The target is a bacterial acylphosphatase.

Target sequence: MAGPADARGHPGDGGHDVGDGGTRAVRLEVRGHVQGVGFRWFVREKARRWGCQGWVRNHPDGTVLIVVRGESHQVGGLLEDVRRGPPGARVDAIHEHPAHDDDFPHPFEIRKDR

Starting nanobody binder, numbered sequentially rather than by an antibody scheme: DVQLVESGGGLVQAGGSLRVSCAASGRTFSTAAMGWFRQAPGKEREFVAAIDLWEGGTYYADSVKGRFTISRDSAKNTVYLQMNSLKPEDTAVYYCAASAIISERRLRRPGFYDYWGQGTQVTVSS

In silico complex, binder last:
Amino acid sequence: MAGPADARGHPGDGGHDVGDGGTRAVRLEVRGHVQGVGFRWFVREKARRWGCQGWVRNHPDGTVLIVVRGESHQVGGLLEDVRRGPPGARVDAIHEHPAHDDDFPHPFEIRKDR
Amino acid sequence: DVQLVESGGGLVQAGGSLRVSCAASGRTFSTAAMGWFRQAPGKEREFVAAIDLWEGGTYYADSVKGRFTISRDSAKNTVYLQMNSLKPEDTAVYYCAASAIISERRLRRPGFYDYWGQGTQVTVSS
């Protein structure tokens, strides 16, 4: 894909999380062809480069679970990377929920599947 | 990437019905939520309805609840908005939007969506 996303072509779109310079914490359930394709290593690498805290693991139902905290731009950047995924992955859906009582280790880590 | 094409807009009298459609093409397996927004002259784009394509949940703006229904036809990669009991206030350009993310908290915001159609005009005369 070349060029910016179509979002810049939508004048008057004030729906971004503008003005939120604070911390954002989310739990993401990534569905698709996302296990066995290097997804967890991809997520860890990207999260560490953005400076996000948290963890990623495979779920027995075939999804990848990501728990992440960081500044809004850091979490947003990671989310864009996750939507693309590594070569060989196919991201079909991401369910986003608040992350209330999760822990957020630093540096970002891969956790075991249980 | 995903391309979205709306159709079915037109002129209808108040109290009437109209169904608009949004056909998705391209990498449609990357769409998890689809929504409808509308923009009237001089107003900001506002949320109308959205559908969770994985679990089937539907969401509506208060102003259209009970009158509008969002649905999908998975065989055609198409999402519909059935608009009943139309009012002059429903006059707007209706835009289809799509996202690879499902977030009940954010799906009502235009900035949540990555892909947009060009819009279809709906005009409701009194």

All structures and binding effects described here are computed, and none has been measured.

The first candidate carries S30N+D52E. Binder Ser30, in CDR1, grazes target Val91 and Asp92, while binder Asp52, in CDR2, just reaches target His95. The candidate is predicted to bind worse than the starting design, which remains the incumbent, the best design so far. No reliable complex emerges, and the effects of the two larger side chains cannot be separated.

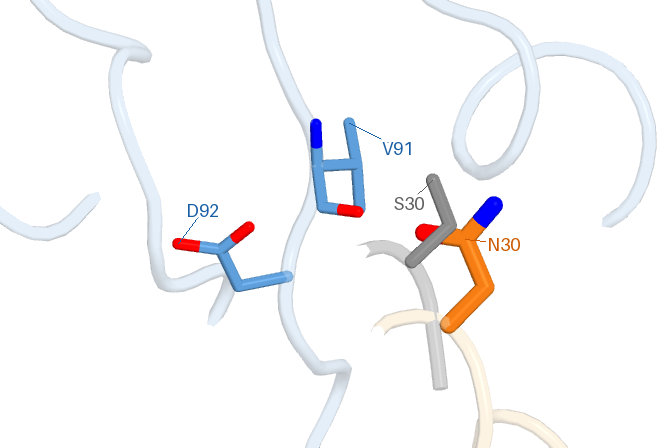
S30N beside target Val91 and Asp92, with the old side chain in gray, the new one in orange and target residues in blue. Each close-up shows one of several predicted models, with close polar atoms joined by dashes; the text follows the consensus of the predictions, so the two can differ.

F29Y adds a hydroxyl to the CDR1 ring that rests against target Arg90. Predicted binding is essentially unchanged, and the incumbent stays. Tyrosine lies against the same arginine, suggesting that the ring makes the contact and the hydroxyl adds little.

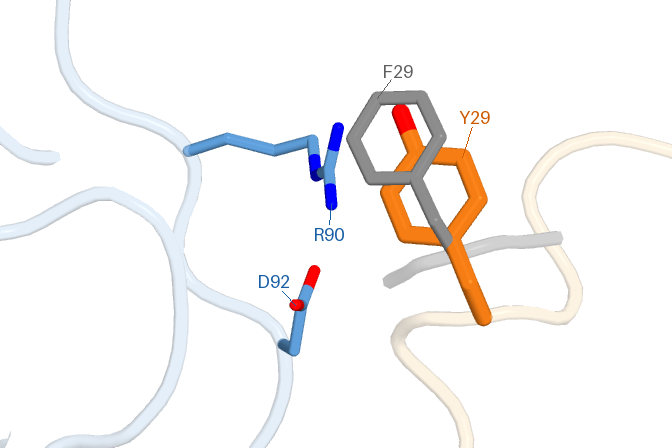
F29Y with target Arg90 and Asp92.

G111L places a side chain on a CDR3 glycine whose backbone hydrogen-bonds to target Asp13. This candidate scores below the incumbent and is dropped. Its placement on the target is uncertain; leucine may crowd the site or disfavor a backbone shape that glycine allows.

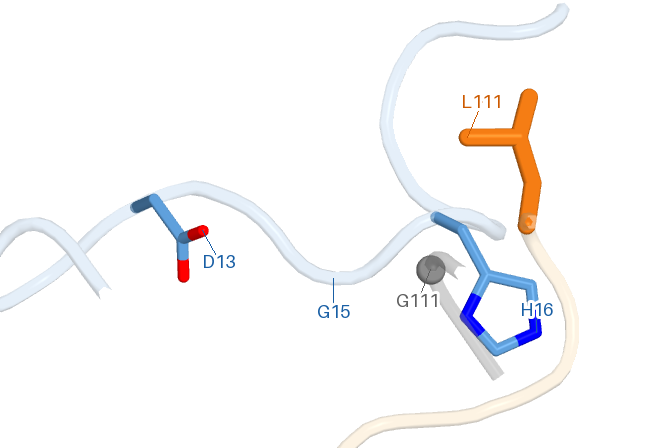
G111L with target Asp13, Gly15 and His16.

I102W+R105T alters two CDR3 positions. Binder Ile102 forms backbone hydrogen bonds with Ile94 and Glu96 in a target strand and leans on His95 between them, while binder Arg105 brushes target Pro98. Predicted binding is greatly improved, and both swaps enter the incumbent. Trp102 keeps the same contacts, and Thr105 only skims target Glu96 and Pro98. The binder shifts, gaining a hydrogen bond from its Asp52 to target His95 and a salt bridge from its Arg109 to target Asp20, while its Phe29 loosens from target Arg90. The broad indole may cover His95 better, although this comparison isolates neither swap.

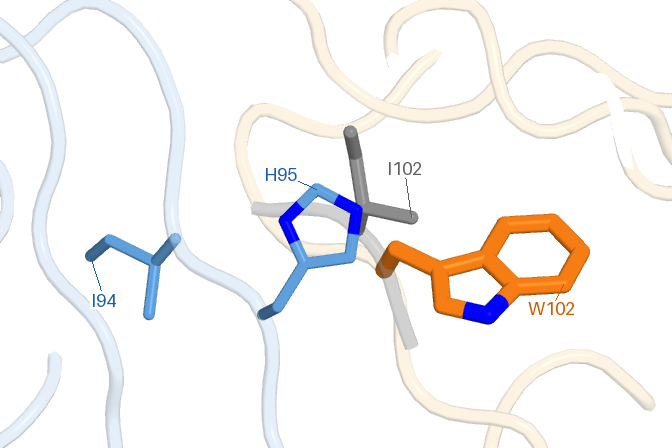
I102W with target Ile94 and His95.

In F29K+D52L, lysine replaces a ring now only lightly touching target Arg90 and Asp92, and leucine replaces the aspartate bonded to target His95. By the model, the candidate is far less likely to bind, and neither swap is kept. It has no dependable pose. Leucine's inability to make the side-chain hydrogen bond is a plausible cause, but the lysine may also contribute.

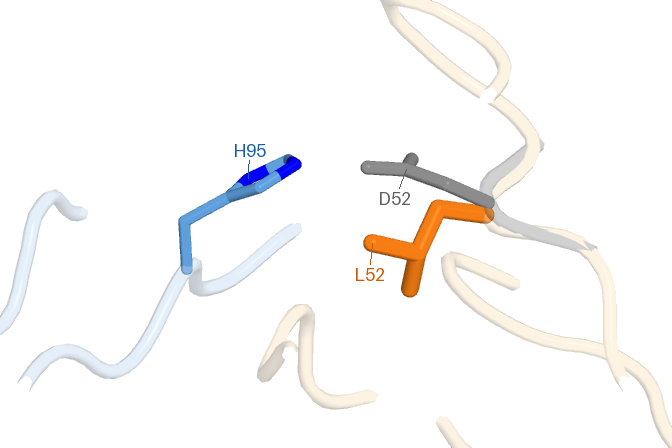
D52L with target His95, the variant overlaid on the earlier design's pose.

I101T+G111D makes CDR3 more polar. Binder Ile101 nestles against target Leu79 and Arg83, in a helix, and Ile94, in the strand; binder Gly111 has glancing contact with target Arg8, His10, Asp13 and Asp17. The pair scores far below the incumbent, with no well-defined complex. Threonine probably fills the largely nonpolar site poorly, and aspartate may be repelled by the nearby target acids. Either could account for the loss.

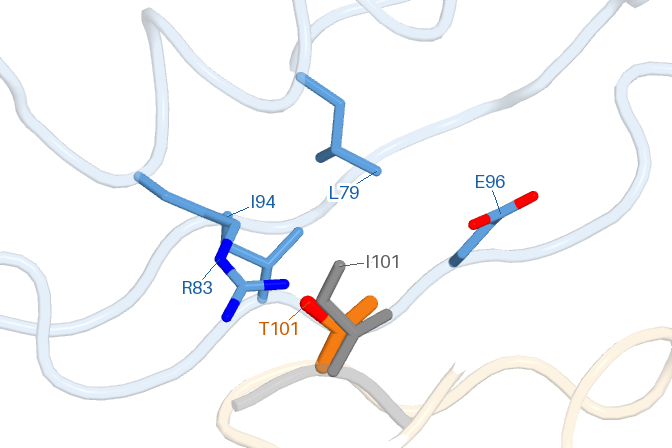
I101T with target Leu79, Arg83, Ile94 and Glu96.

T31P changes a CDR1 threonine that makes only faint contact with target Asp92. Predicted binding is sharply reduced, so Thr31 stays. The model cannot place this candidate reliably. So light a contact hardly explains the drop, but proline restricts the backbone and removes its amide hydrogen, which may distort the loop.

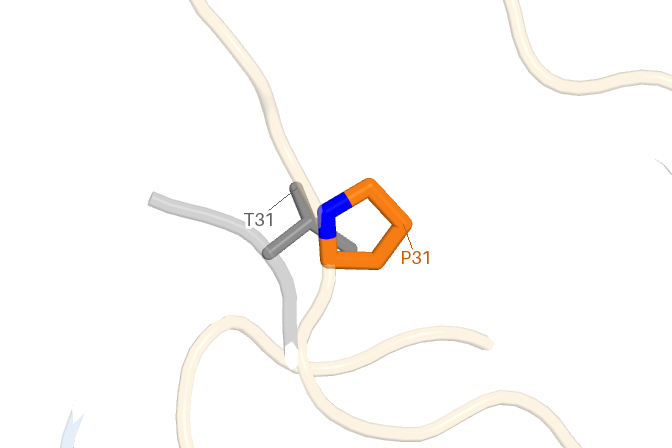
T31P, with no target residue near enough to be drawn.

R106E reverses the charge of a CDR3 arginine that forms a salt bridge with target Glu96 and lies against target Arg24 despite their like charges. The candidate is far inferior by the score and yields no trustworthy pose. Glutamate might complement Arg24, but it would also face Glu96, so the existing salt bridge appears to matter more than relief of the repulsion.

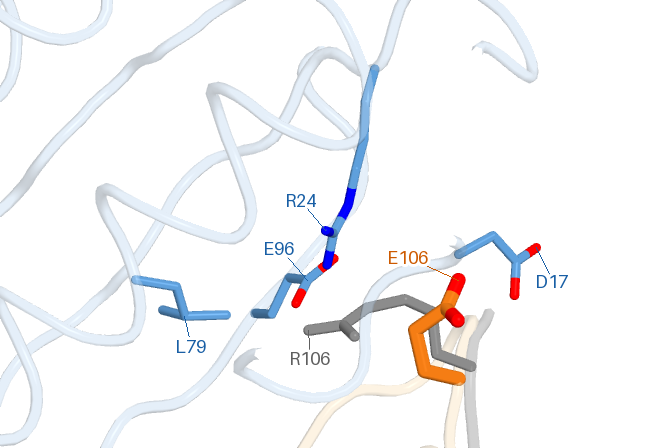
R106E with target Asp17, Arg24, Leu79 and Glu96.

D52T changes only the CDR2 aspartate that hydrogen-bonds to target His95. It is predicted to bind much worse, and the incumbent stands. No bound arrangement is clear. Threonine can form hydrogen bonds, but it probably lacks the reach or charge that suits aspartate to this histidine.

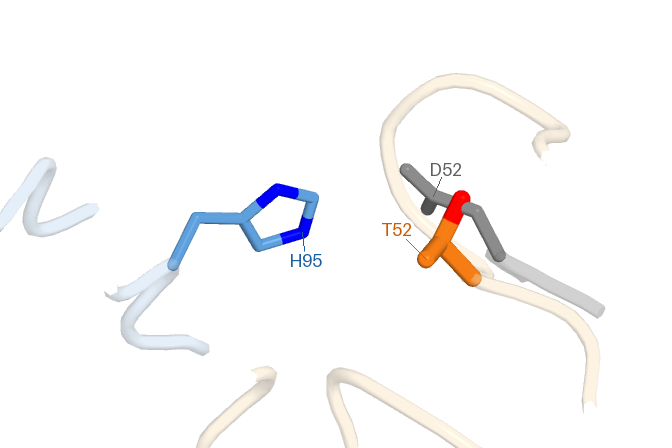
D52T with target His95.

F29W enlarges the CDR1 ring lying at the fringe of target Arg90 and Asp92. The candidate scores below the incumbent. The pose moves, yet tryptophan touches the same residues just as lightly. The extra bulk gains no evident packing, and the contacts do not explain the decline.

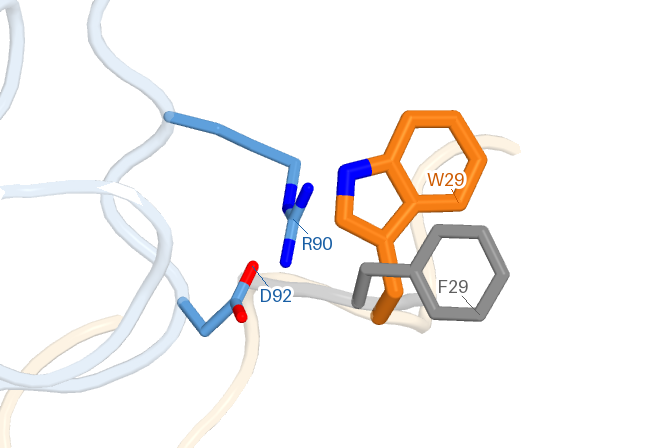
F29W with target Arg90 and Asp92.

W54Y exchanges the CDR2 tryptophan that spreads across target Arg31, Asp92, Ala93 and His95. Predicted binding is reduced, and Trp54 is retained. Tyrosine keeps these contacts except Asp92. As the binder repositions, its Ala100 loses a backbone hydrogen bond with target Ile94 and its Arg109 loses the bridge to target Asp20. The larger ring may therefore help seat CDR3 as well as CDR2.

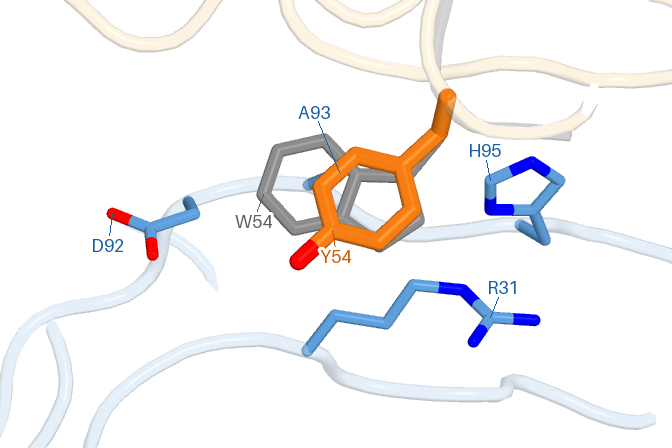
W54Y with target Arg31, Asp92, Ala93 and His95, the old binder overlaid on the new pose.

D52N+A100R neutralizes the aspartate bonded to target His95 and lengthens the CDR3 alanine whose backbone pairs with target Ile94. The model makes this candidate much less likely to bind and gives it no settled position. Asparagine may be a poorer partner for the histidine, and arginine would bring positive charge near target Arg83, but their shares of the loss are unknown.

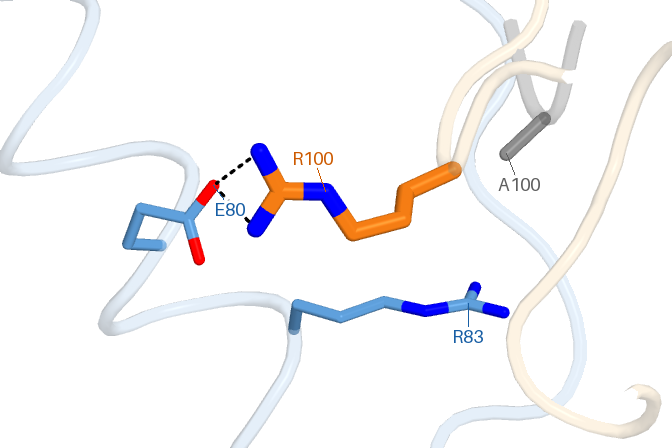
A100R with target Glu80 and Arg83.

W102F puts a smaller ring at the CDR3 position that covers target His95 and pairs with the backbone of target Ile94 and Glu96. By the score, it is inferior to the incumbent. Phenylalanine preserves those contacts, but the pose changes and binder Arg109 parts from target Asp20. This single swap supports a role for tryptophan itself, perhaps through its wider surface.

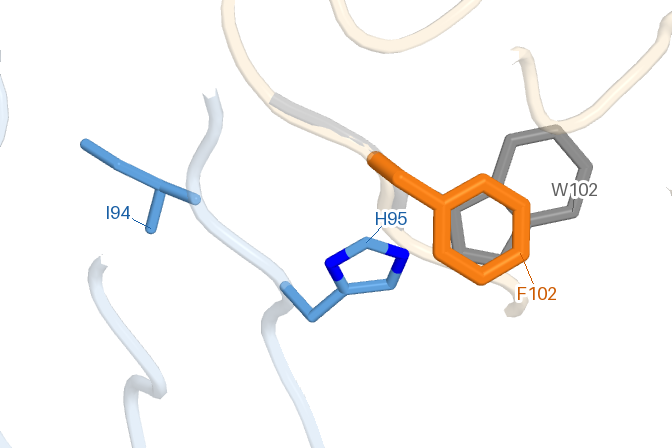
W102F with target Ile94 and His95.

D114E lengthens the CDR3 acid that forms a salt bridge with target Arg83. The candidate scores about level with the incumbent and is not adopted. Glutamate makes the same bridge, so either acid seems to serve. The link from binder Arg109 to target Asp20 disappears without evident cost, which cautions against blaming earlier declines on that link alone.

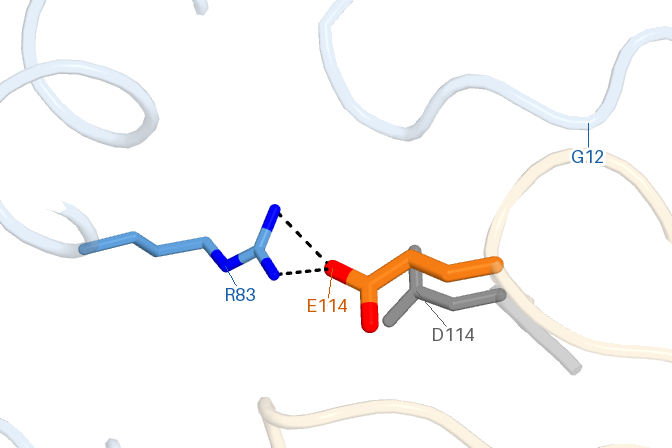
D114E with target Gly12 and Arg83.

R27Y+E55D combines swaps in CDR1 and CDR2. Binder Arg27 has no persistent target partner, whereas binder Glu55 bridges to target Arg31 while lying near the like-charged target Glu29. Predicted binding is greatly reduced, and both swaps are discarded. The geometry of the complex is unresolved. The shorter acid may fail to reach Arg31, though an effect of tyrosine on CDR1 cannot be excluded.

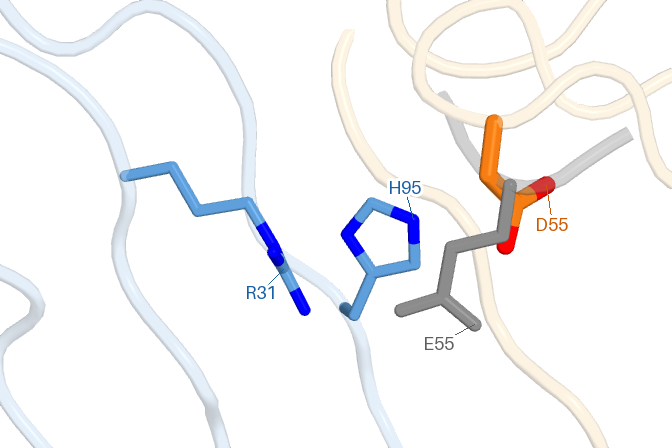
E55D with target Arg31 and His95.

A100I adds branched, nonpolar bulk where the binder's alanine engages target Ile94 through the backbone. This candidate is predicted to bind better and becomes the incumbent. Ile100 keeps the hydrogen bond and now presses against target Arg83, Val91 and Asp92. In the adjusted pose, binder Thr31 also pairs its backbone with that of target Asp92. Isoleucine likely fills space that alanine leaves open.

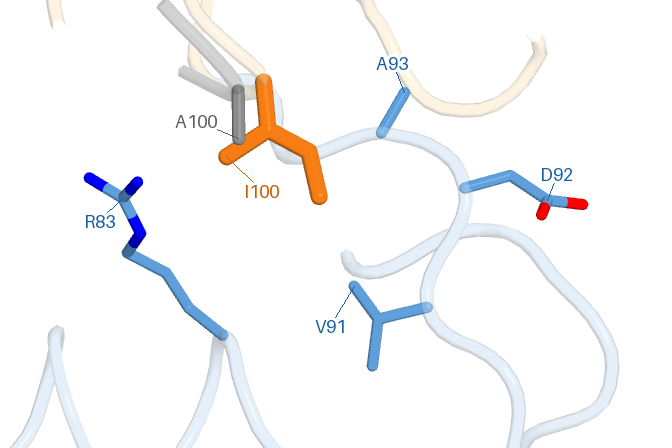
A100I with target Arg83, Val91, Asp92 and Ala93.

A32S adds a hydroxyl to the CDR1 alanine that sits against target Ala93. It scores far below the incumbent, so Ala32 stays. Serine gains a hydrogen bond to the backbone of target Ile94, but the binder moves. Its Thr31 loses the bond to target Asp92, and its Arg109 loses a salt bridge to target Asp17, its partner in the incumbent. Satisfying a polar group in this snug spot may pull the wider interface out of alignment.

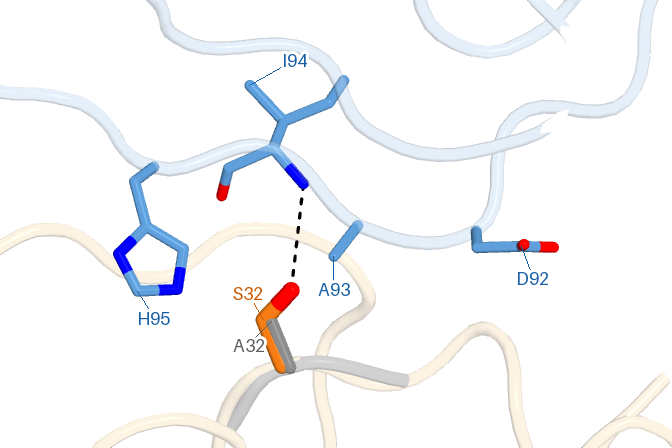
A32S with target Asp92, Ala93, Ile94 and His95.

W54F substitutes a phenyl ring for the CDR2 indole that contacts target Arg31, Asp92, Ala93 and His95. The candidate is predicted to bind far worse and is set aside. Phenylalanine holds only Arg31 and Ala93. The altered pose brings binder framework Tyr95 against target Pro4, but breaks the contacts of binder Thr31, Ala32 and Glu55 with target Asp92, Ala93 and Arg31, respectively. Together with the tyrosine result, this suggests that tryptophan's breadth, and perhaps its ring polarity, steadies the neighboring contacts.

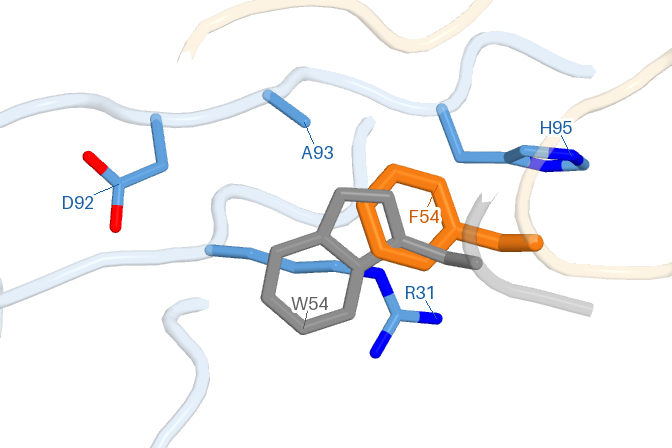
W54F with target Arg31, Asp92, Ala93 and His95.

F112L replaces a CDR3 phenylalanine that has no consistent contact with the target. Predicted binding is improved, and the swap joins the incumbent. Leucine likewise finds no lasting partner, and binder Trp54 ceases to pack against target Asp92. The contacts do not explain the gain; an indirect effect on loop shape is possible.

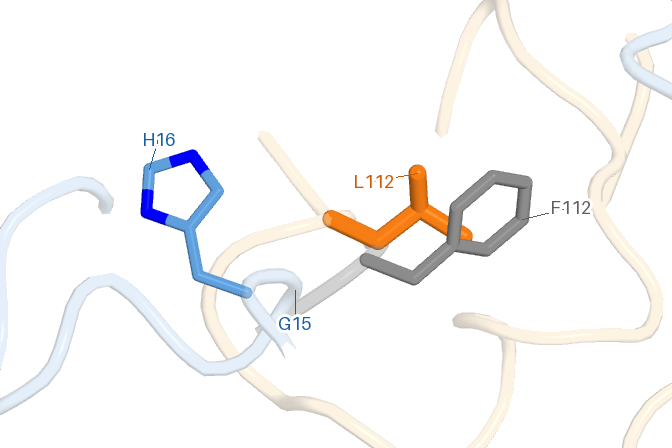
F112L with target Gly15 and His16.

The best design overall carries A100I+I102W+R105T+F112L. It is predicted to bind far better than the starting nanobody, and its interface is modelled with confidence.

Final sequence: DVQLVESGGGLVQAGGSLRVSCAASGRTFSTAAMGWFRQAPGKEREFVAAIDLWEGGTYYADSVKGRFTISRDSAKNTVYLQMNSLKPEDTAVYYCAASIIWSETRLRRPGLYDYWGQGTQVTVSS

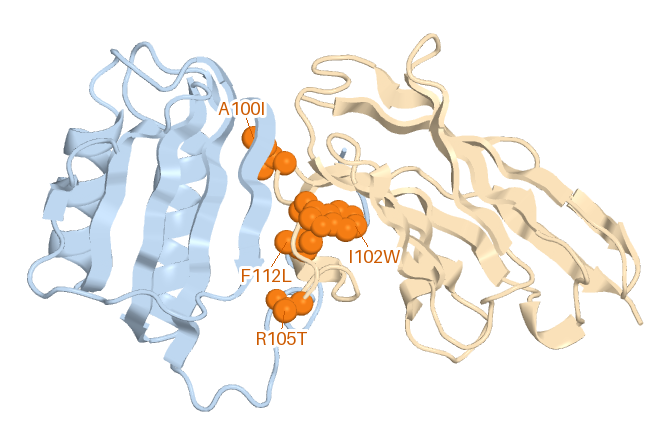
The whole final complex, with the target in pale blue, the binder in pale orange and side chains that differ from the start as orange spheres.

The predictions favor a binder that lays CDR3 along the target strand from Val91 to Glu96, with binder positions 100 and 102 pairing backbone to backbone with target Ile94 and Glu96. Branched nonpolar side chains at binder 100 and 101 pack between this strand and the helix bearing target Leu79 and Arg83. Tryptophan is preferred to smaller rings at binder 54 and 102, both of which contact target His95, and binder Asp52 supplies a hydrogen bond to the same histidine. A small nonpolar residue at binder 32 suits target Ala93. Around this core, binder Glu55, Arg106 and Asp114 complement target Arg31, Glu96 and Arg83, respectively, with glutamate also tolerated at 114. Binder Arg109 adds a more variable bridge, finally to target Asp17, and leucine is favored over phenylalanine at binder 112 without steady contact.

In the binder, the predictions argue against proline at 31, serine at 32, threonine at 52, charge reversal at 106, tryptophan at 29 and leucine at 111. Other replacements of Asp52, arginine at 100, a polar residue at 101 and a shorter acid at 55 also look unfavorable, though that evidence comes only from paired swaps.